# Substitutions in a minibinder against a DjlA N-terminal domain-containing protein

Our target is a bacterial co-chaperone DjlA N-terminal domain-containing protein.

The target sequence: MSPSPASLQIPASIGEVVDKITILELKAARLSGERLANVEREQQLLMACLEAAGLAVADDLFDALREINAKLWAIEDDIRALEAKQEFGDTFVALARAVYFTNDERAAVKRAINELHDSAIVEEKLYASYGDGEQAGKRLIPVQNG

The starting minibinder: DDDDDDDFFDPDRILRRFIKALKYMVKNGYSKEEINDFIDLIAEYGDDNDYYLSKDDLKKLLKSL

Predicted complex (target, then binder):
Amino acid sequence: MSPSPASLQIPASIGEVVDKITILELKAARLSGERLANVEREQQLLMACLEAAGLAVADDLFDALREINAKLWAIEDDIRALEAKQEFGDTFVALARAVYFTNDERAAVKRAINELHDSAIVEEKLYASYGDGEQAGKRLIPVQNG
Amino acid sequence: DDDDDDDFFDPDRILRRFIKALKYMVKNGYSKEEINDFIDLIAEYGDDNDYYLSKDDLKKLLKSL
């Protein structure tokens, strides 16, 4: 086995890696110079991880995460504009809710990627929707940070 | 904060925004059901991002209003 370069390896789901790549693409569109080069290097390393694992994630799933993360970025821009005006009313509440619903879409696409590629690691949600079928949430495992 | 500019989805900033929205809802006549639904959203977002911010923690935070 070849020695690793100066980086750490951590376990990650396949969907998480695709998600990170799409976020790096959004950052790259807004950067130049050394910051762009750093983002491009990280993106290429993540793509190489997928290739080394023999994973060919379908373009439509990549595009779904691209669209979702672009939507989250646009919500961030709108929230920042409201914050600059100190407008924390109904529109601000609606945008904050949109963060949740858009993250729920993001989680669904990541789950689809993980299921399609039999990911050994999947992201779990503690809370389910309380719509028609309320589902009692699992008790949080007591975890002390520090 | 240069590190915040490099993190497109800073969970700490987003959670603070959720708290601001929650404070507005409490003060402006949103229903108990709407407020509880939003508390659930905040808790789920925190869990998804390794923030352990329970519903009880959020209710304690509301008492500071």

Every structure here is predicted, and every verdict on binding is computed from those structures rather than measured.

## Tyr30 to Arg and Asp40 to Pro

We begin with two binder substitutions, Tyr30 to Arg in a loop and Asp40 to Pro in helix 2. In this variant, predicted binding is weaker than in the starting design.

Tyr30 hydrogen-bonds to the target's Asp90 and rests against its Val93. Arginine makes a salt bridge with Asp90 but gives up Val93, and the binder's Tyr24 loses Asp90 as the binder shifts. Asp40 contributes little contact, but proline may disturb its helix. Either substitution could be responsible, and we keep neither.

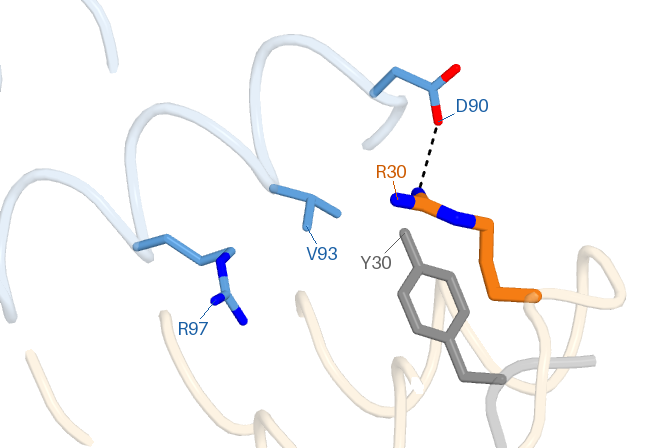
Tyr30 to Arg near the target's Asp90, Val93 and Arg97, with the old side chain gray, the new one orange and target residues blue. These views use one predicted model apiece and draw its polar contacts as dashes; a bond that most other predictions lack is treated as absent in the text.

## Phe38 to Leu

Following Phe38 to Leu, in helix 2, the binder is predicted to hold the target far less tightly.

The phenylalanine ring lies against the target's Ala96 and Arg97, whereas leucine finds no lasting partner. The binder moves, its Arg17 leaves the target's Phe92, and its Tyr24 lets go of Asp90. Leucine is hydrophobic too, so the likely problem is its shorter reach. The starting design remains the running best.

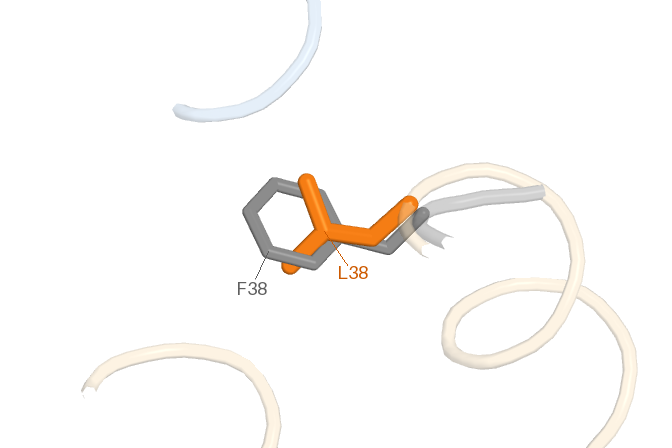
Phe38 to Leu, with the old binder laid onto the new pose and no target residue close enough to draw.

## Arg17 to Tyr

Now Arg17 to Tyr, in the binder's helix 1: this strengthens predicted binding.

Arginine forms salt bridges with the target's Glu76 and Glu83, but also sits near its positively charged Arg80. Tyrosine keeps the packing against Ile79, Glu83 and Phe92, and turns Arg80 into a packing partner. Meanwhile, the binder's Lys20 takes up a salt bridge with Glu83. A neutral ring plausibly suits this mixture of charges and nonpolar surface better. This candidate becomes the running best.

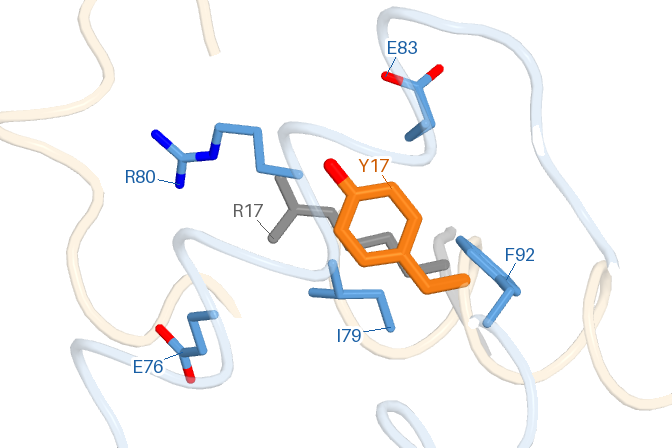
Arg17 to Tyr among the target's Glu76, Ile79, Arg80, Glu83 and Phe92.

## Phe9 to Leu

The next candidate changes Phe9 to Leu in the binder's opening loop, and is expected to bind more tightly than the running best.

Phenylalanine touches the target's Ile23, Asn69, Leu72, Glu76 and Arg106. Leucine retains only the packing with Leu72 and a backbone hydrogen bond to Glu76. But the binder resettles, bringing its Phe8 onto Leu72 and its Ile14 onto the target's Val99. Perhaps a smaller side chain lets the neighbors fit better. We carry Leu9 forward alongside Tyr17.

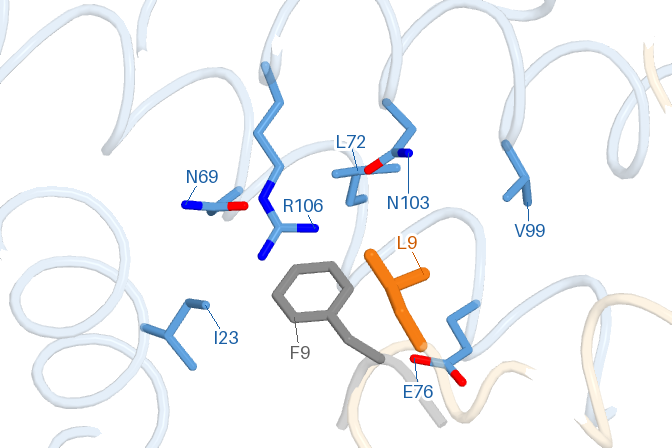
Phe9 to Leu, with the target's Ile23, Asn69, Leu72, Glu76 and Arg106.

## Phe38 to Leu and Asn49 to Glu

Take Phe38 to Leu together with Asn49 to Glu, both in helix 2. Their computed effect on binding, judged against the running best, is a reduction.

Leu38 only grazes the target's Arg97 and loses Ala96. Glu49 brushes the target's Asn103, where asparagine had no regular contact. Given its earlier result alone, leucine is the likelier cause, and we set the pair aside.

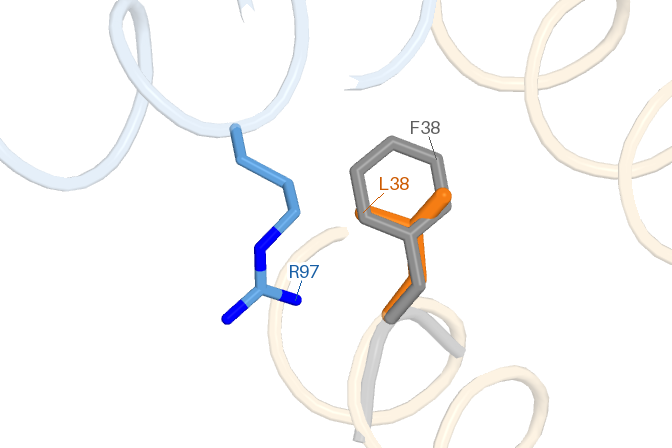
Phe38 to Leu beside the target's Arg97, with the old binder laid onto the new pose.

## Glu44 to Lys

On this prediction, Glu44 to Lys in helix 2 would make little difference to binding.

Glutamate hydrogen-bonds to the target's Tyr100 and leans on its Tyr127. Lysine gives up both interactions and lays its long side chain against Tyr100 instead. Since even a charge reversal is tolerated, that hydrogen bond seems dispensable. The running best stands.

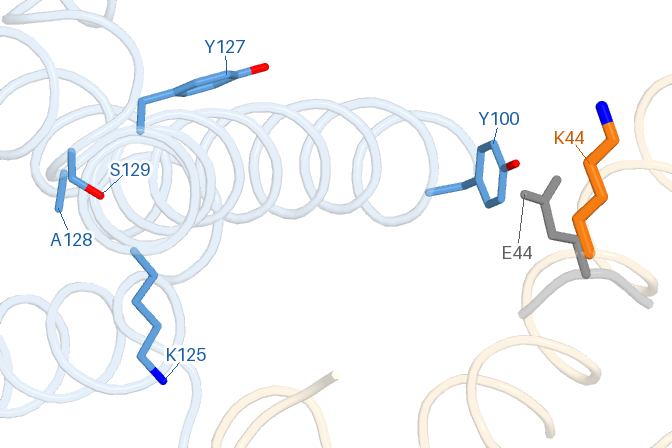
Glu44 to Lys near the target's Tyr100, Lys125 and Tyr127.

## Asp2 to Tyr and Glu44 to Ile

With Asp2 to Tyr in the opening loop and Glu44 to Ile in helix 2, modelled binding is about as strong as in the running best.

Tyr2 reaches the target's Arg80, where aspartate had no stable partner. Ile44 trades the target's Tyr100 and Tyr127 for Ala128. Position 44 again looks permissive, although opposing effects could be cancelling. Neither substitution is kept.

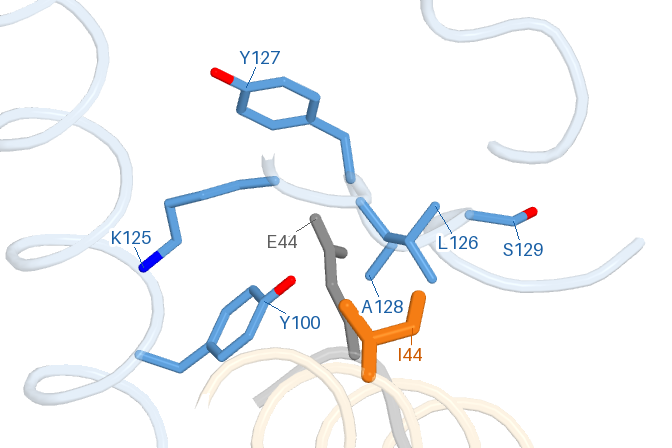
Glu44 to Ile, with the target's Tyr100, Tyr127 and Ala128.

## Ala21 to Ile

After Ala21 to Ile, in helix 1, we expect the binder to hold on far less tightly.

Alanine nestles against the target's Phe92 and Val93. Isoleucine touches these and Ala96 as well, but the binder is displaced: its Ile14, Tyr17 and Lys20 lose the target's Val99, Arg80 and Phe92, respectively. The branched side chain probably wedges apart surfaces that need to lie close. We stay with alanine.

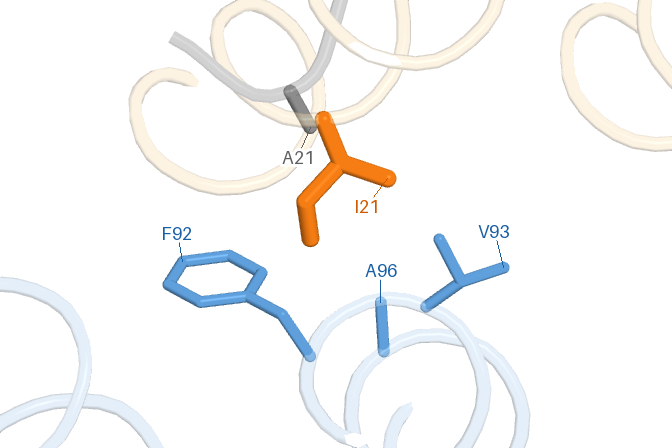
Ala21 to Ile against the target's Phe92, Val93 and Ala96.

## Leu41 to Val

Next, Leu41 to Val in helix 2: this leaves predicted binding essentially as it is.

Leucine contacts the target's Tyr100 and Phe101, while the shorter valine reaches only Tyr100. The binder's Lys20 also loses its salt bridge to the target's Glu83. Neither loss appears costly, but with no gain we keep the running best.

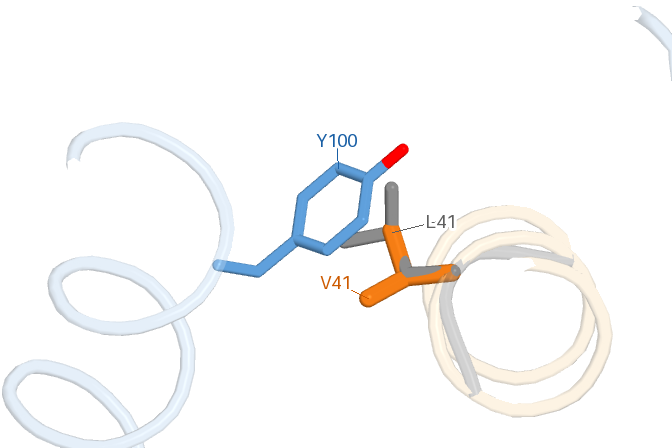
Leu41 to Val beside the target's Tyr100, with the old binder laid onto the new pose.

## Leu9 to Trp and Asp37 to Arg

This candidate combines Leu9 to Trp in the opening loop with Asp37 to Arg in helix 2, and is predicted to bind far less tightly than the running best.

Tryptophan spreads beyond the target's Leu72 to Ile23, Asn69, Trp73 and Arg106, but the backbone hydrogen bond to Glu76 disappears. Farther off, the binder's Tyr17 and Tyr30 lose the target's Arg80 and Val93. Position 37 stays clear of the target either way. Excess bulk at position 9 would fit with leucine's advantage over phenylalanine, though we cannot clear Arg37. Both are dropped.

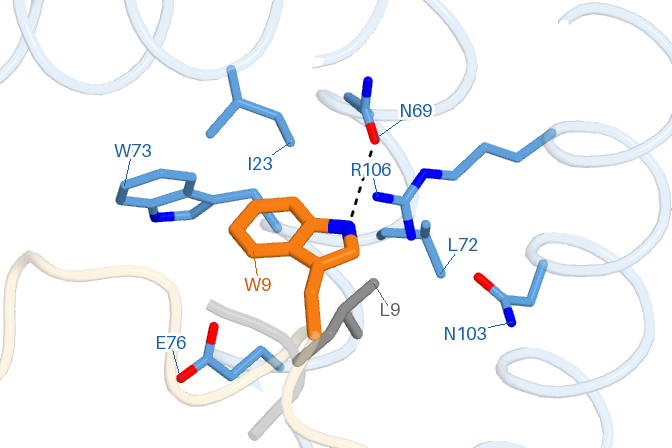
Leu9 to Trp among the target's Ile23, Asn69, Leu72, Trp73, Glu76 and Arg106.

## Asp5 to Glu and Phe38 to Leu

The effect of Asp5 to Glu in the opening loop, paired with Phe38 to Leu in helix 2, is a drop in predicted binding.

Glu5 merely skims the target's Leu31, where aspartate made no lasting contact. Leu38 again replaces packing against the target's Ala96 and Arg97 with a faint touch on Arg97. Every candidate with this leucine has fallen behind, which argues for the ring. The running best is unchanged.

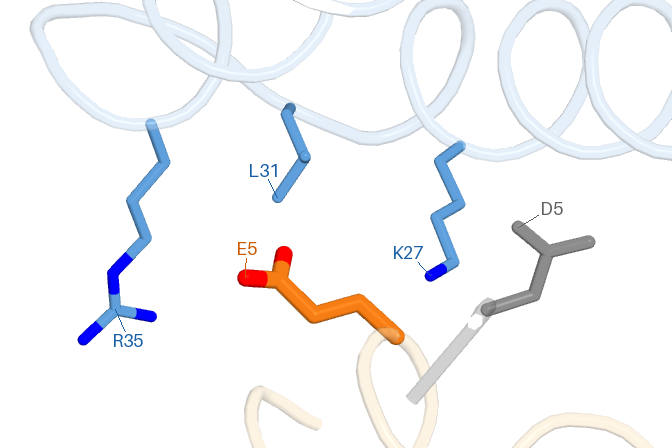
Asp5 to Glu near the target's Lys27, Leu31 and Arg35, with the old binder laid onto the new pose.

## Phe8 to Ile

By this prediction, Phe8 to Ile in the opening loop would make binding weaker.

Phenylalanine spans the target's Ile23, Asn69, Leu72 and Trp73. Isoleucine keeps only Ile23 and Trp73, and contacts gained elsewhere as the binder moves do not appear to compensate. This largely hydrophobic patch seems to prefer a broad, flat ring, so Phe8 stays.

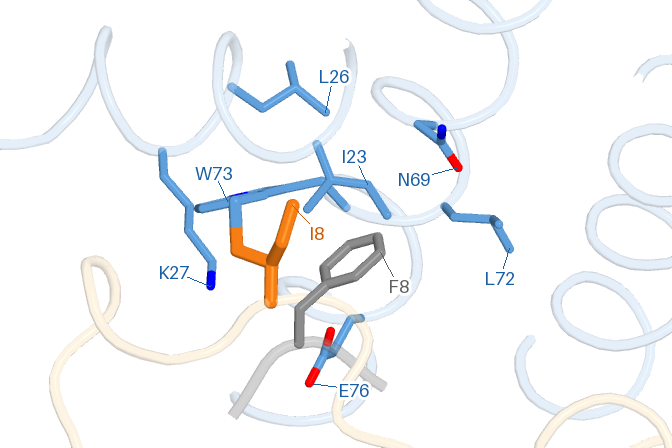
Phe8 to Ile, with the target's Ile23, Asn69, Leu72 and Trp73.

## Asp10 to Glu and Leu41 to Val

In the variant with Asp10 to Glu in the opening loop and Leu41 to Val in helix 2, computed binding roughly matches the running best.

Either acid at position 10 only brushes the target's Glu76. Valine behaves as before, keeping the target's Tyr100 and losing Phe101, and the salt bridge from the binder's Lys20 to Glu83 goes again. The longer acid seems to add nothing, and we keep neither substitution.

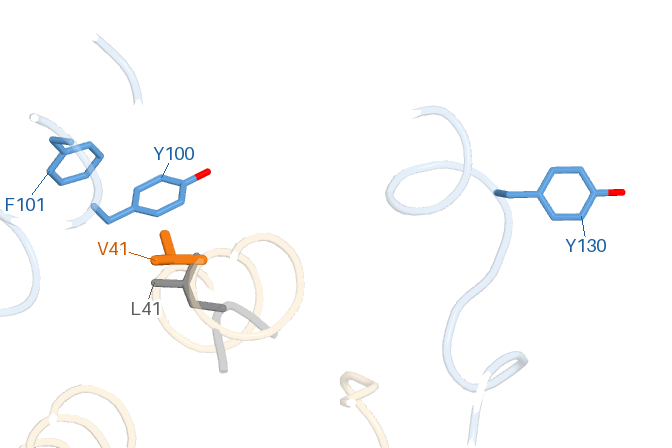
Leu41 to Val near the target's Tyr100, Phe101 and Tyr130.

## Phe18 to Arg and Asp40 to Phe

Following Phe18 to Arg in helix 1 and Asp40 to Phe in helix 2, the binder is expected to bind far less tightly.

This variant cannot be placed reliably on the target, so its contacts are unknown. We do know that Phe18 covers the target's nonpolar Ala96 and Val99, while Asp40 has no regular partner. Putting a charge on that nonpolar surface is a plausible cause, but Phe40 could contribute too. We discard both.

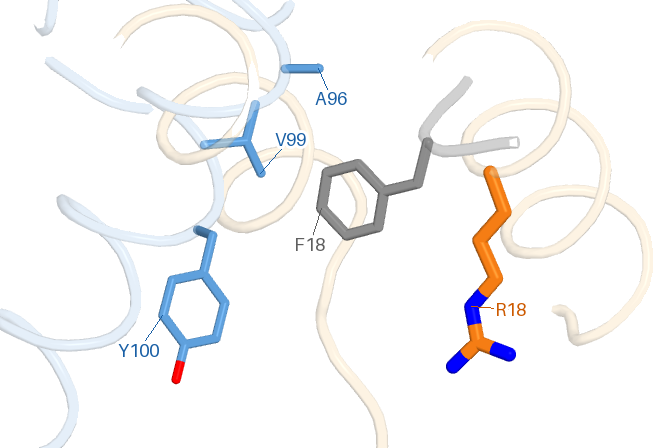
Phe18 to Arg, with the variant laid onto the earlier design's pose beside the target's Ala96, Val99 and Tyr100.

## Ala21 to Pro

Consider Ala21 to Pro, in helix 1: it greatly weakens predicted binding.

Like isoleucine, proline adds the target's Ala96 to the Phe92 and Val93 contacts, and here the binder adopts a different orientation. Both replacements are bulkier than alanine, which suggests a tight space. Proline also lacks the backbone hydrogen-bond donor that a helix uses. Alanine remains.

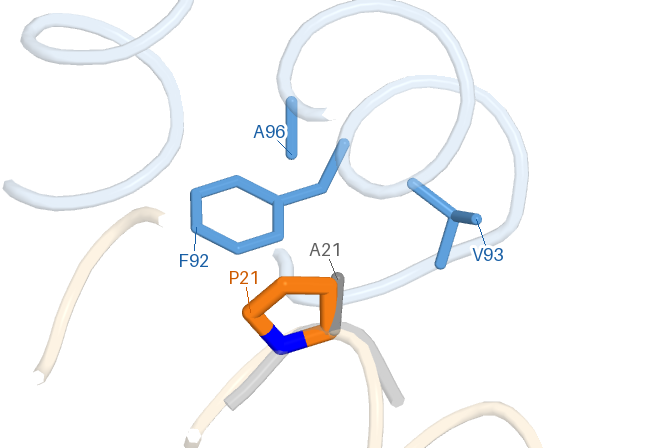
Ala21 to Pro by the target's Phe92, Val93 and Ala96, with the old binder laid onto the new pose.

## Asp1 to Gly

The Asp1 to Gly variant, altered at the very start of the binder, is predicted to bind about as tightly as the running best.

Neither residue engages the target consistently, so removing this charge presumably goes unnoticed at the interface. We do not carry it forward.

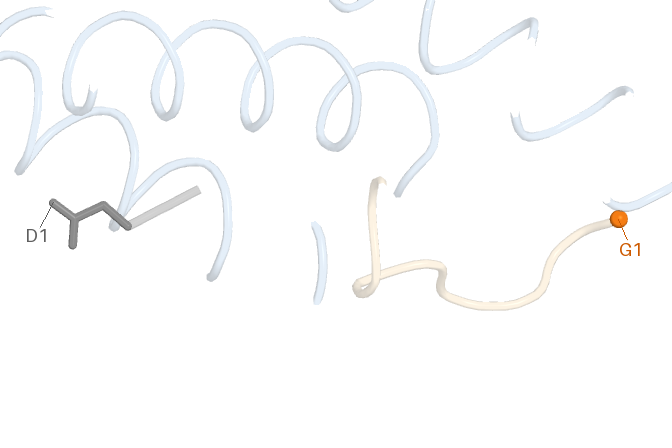
Asp1 to Gly, with the old binder laid onto the new pose and no target residue near enough to draw.

## Leu41 to Gly and Asn49 to Glu

Against the running best, the predicted effect of Leu41 to Gly with Asn49 to Glu, both in helix 2, is an improvement.

Glycine gives up the target's Phe101 and scarcely meets Tyr100. Glu49, unlike asparagine, is well engaged: it lies against the target's Asn103, hydrogen-bonds to it, and forms a salt bridge with Arg106. As the binder shifts, its Phe38 gains the target's Tyr100 and its Tyr45 gains Val99, although its Ile14 loses Val99 and its Glu44 loses the hydrogen bond to Tyr100.

Removing leucine may let the helix settle where glutamate can reach its partners, which it did not manage alongside Leu38. Neither substitution is tested alone, so the credit belongs to the pair. This is our new running best.

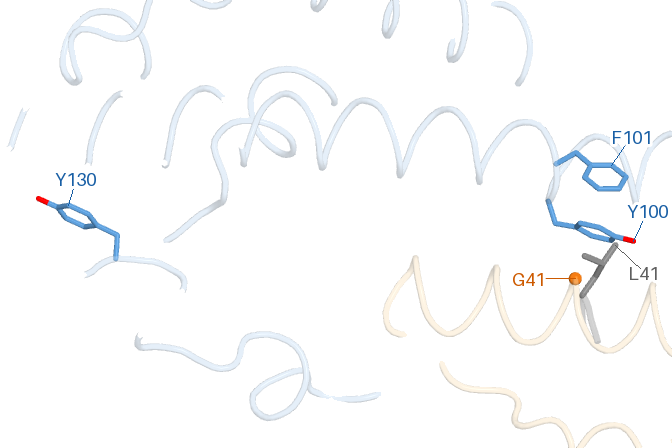
Leu41 to Gly, with the target's Tyr100, Phe101 and Tyr130.

## Asp7 to Glu

In the prediction, Asp7 to Glu in the opening loop would leave binding much the same.

Both side chains are acidic, and both make only glancing contact with the target's Glu76. The extra length finds no new partner, and the running best stands.

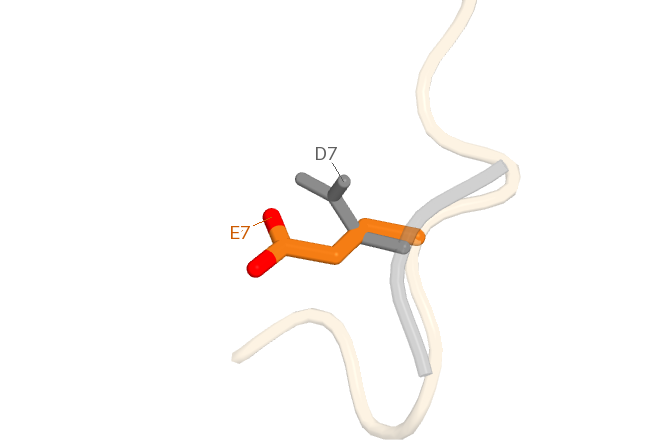
Asp7 to Glu, with no target residue close enough to draw.

## Ile14 to Met

In the Ile14 to Met variant, changed in helix 1, modelled binding is about as strong as in the running best.

Isoleucine lightly touches the target's Glu76 and Val99. The longer, flexible methionine settles against Val99, but the binder's Phe18 loses the target's Tyr100. The gain and loss may offset each other, and we retain isoleucine.

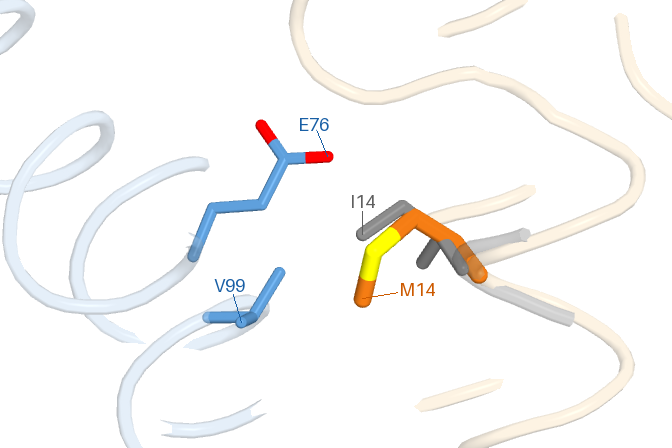
Ile14 to Met near the target's Glu76 and Val99.

## The overall best design

The best design carries Phe9 to Leu, Arg17 to Tyr, Leu41 to Gly and Asn49 to Glu. It is predicted to bind far better than the starting design, and its interface is modelled with confidence.

Its sequence: DDDDDDDFLDPDRILRYFIKALKYMVKNGYSKEEINDFIDGIAEYGDDEDYYLSKDDLKKLLKSL

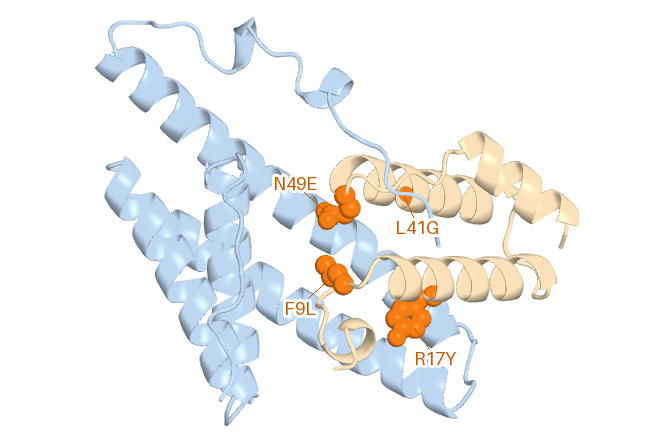
The whole final complex, with the target pale blue, the binder pale orange and the side chains that differ from the start as orange spheres.

## What this target wants from a binder

The predictions favor aromatic rings along the target's helices. The binder's Phe8 covers the patch around Ile23, Leu72 and Trp73, its Tyr17 lies across Ile79, Arg80, Glu83 and Phe92, and its Phe38 meets Ala96, Arg97 and Tyr100. Each does better than the alternative tried. The binder's Phe18, on the target's Ala96, Val99 and Tyr100, also looks worth keeping, though it is changed only in a pair.

Beside those rings, the predictions favor restraint. Binder position 21 needs a small residue such as alanine against the target's Phe92 and Val93, and position 9 does best with leucine, its backbone hydrogen-bonded to the target's Glu76.

Polar partners complete the modelled interface. The binder's Tyr24 and Tyr30 hydrogen-bond to the target's Asp90, and its Arg13, Arg16 and Lys20 meet the acidic Glu76 and Glu83. Its Glu49, favored together with Gly41, reaches the target's Asn103 and Arg106. Binder positions 1, 7, 14 and 44 tolerate the substitutions tried.

The predictions argue against shrinking the binder's rings at 8 and 38 or putting bulk or proline at 21, and, less certainly, against tryptophan at 9 or a charge at 18. Above all, they favor a side chain that lets its neighbors fit over one that simply touches more of the target.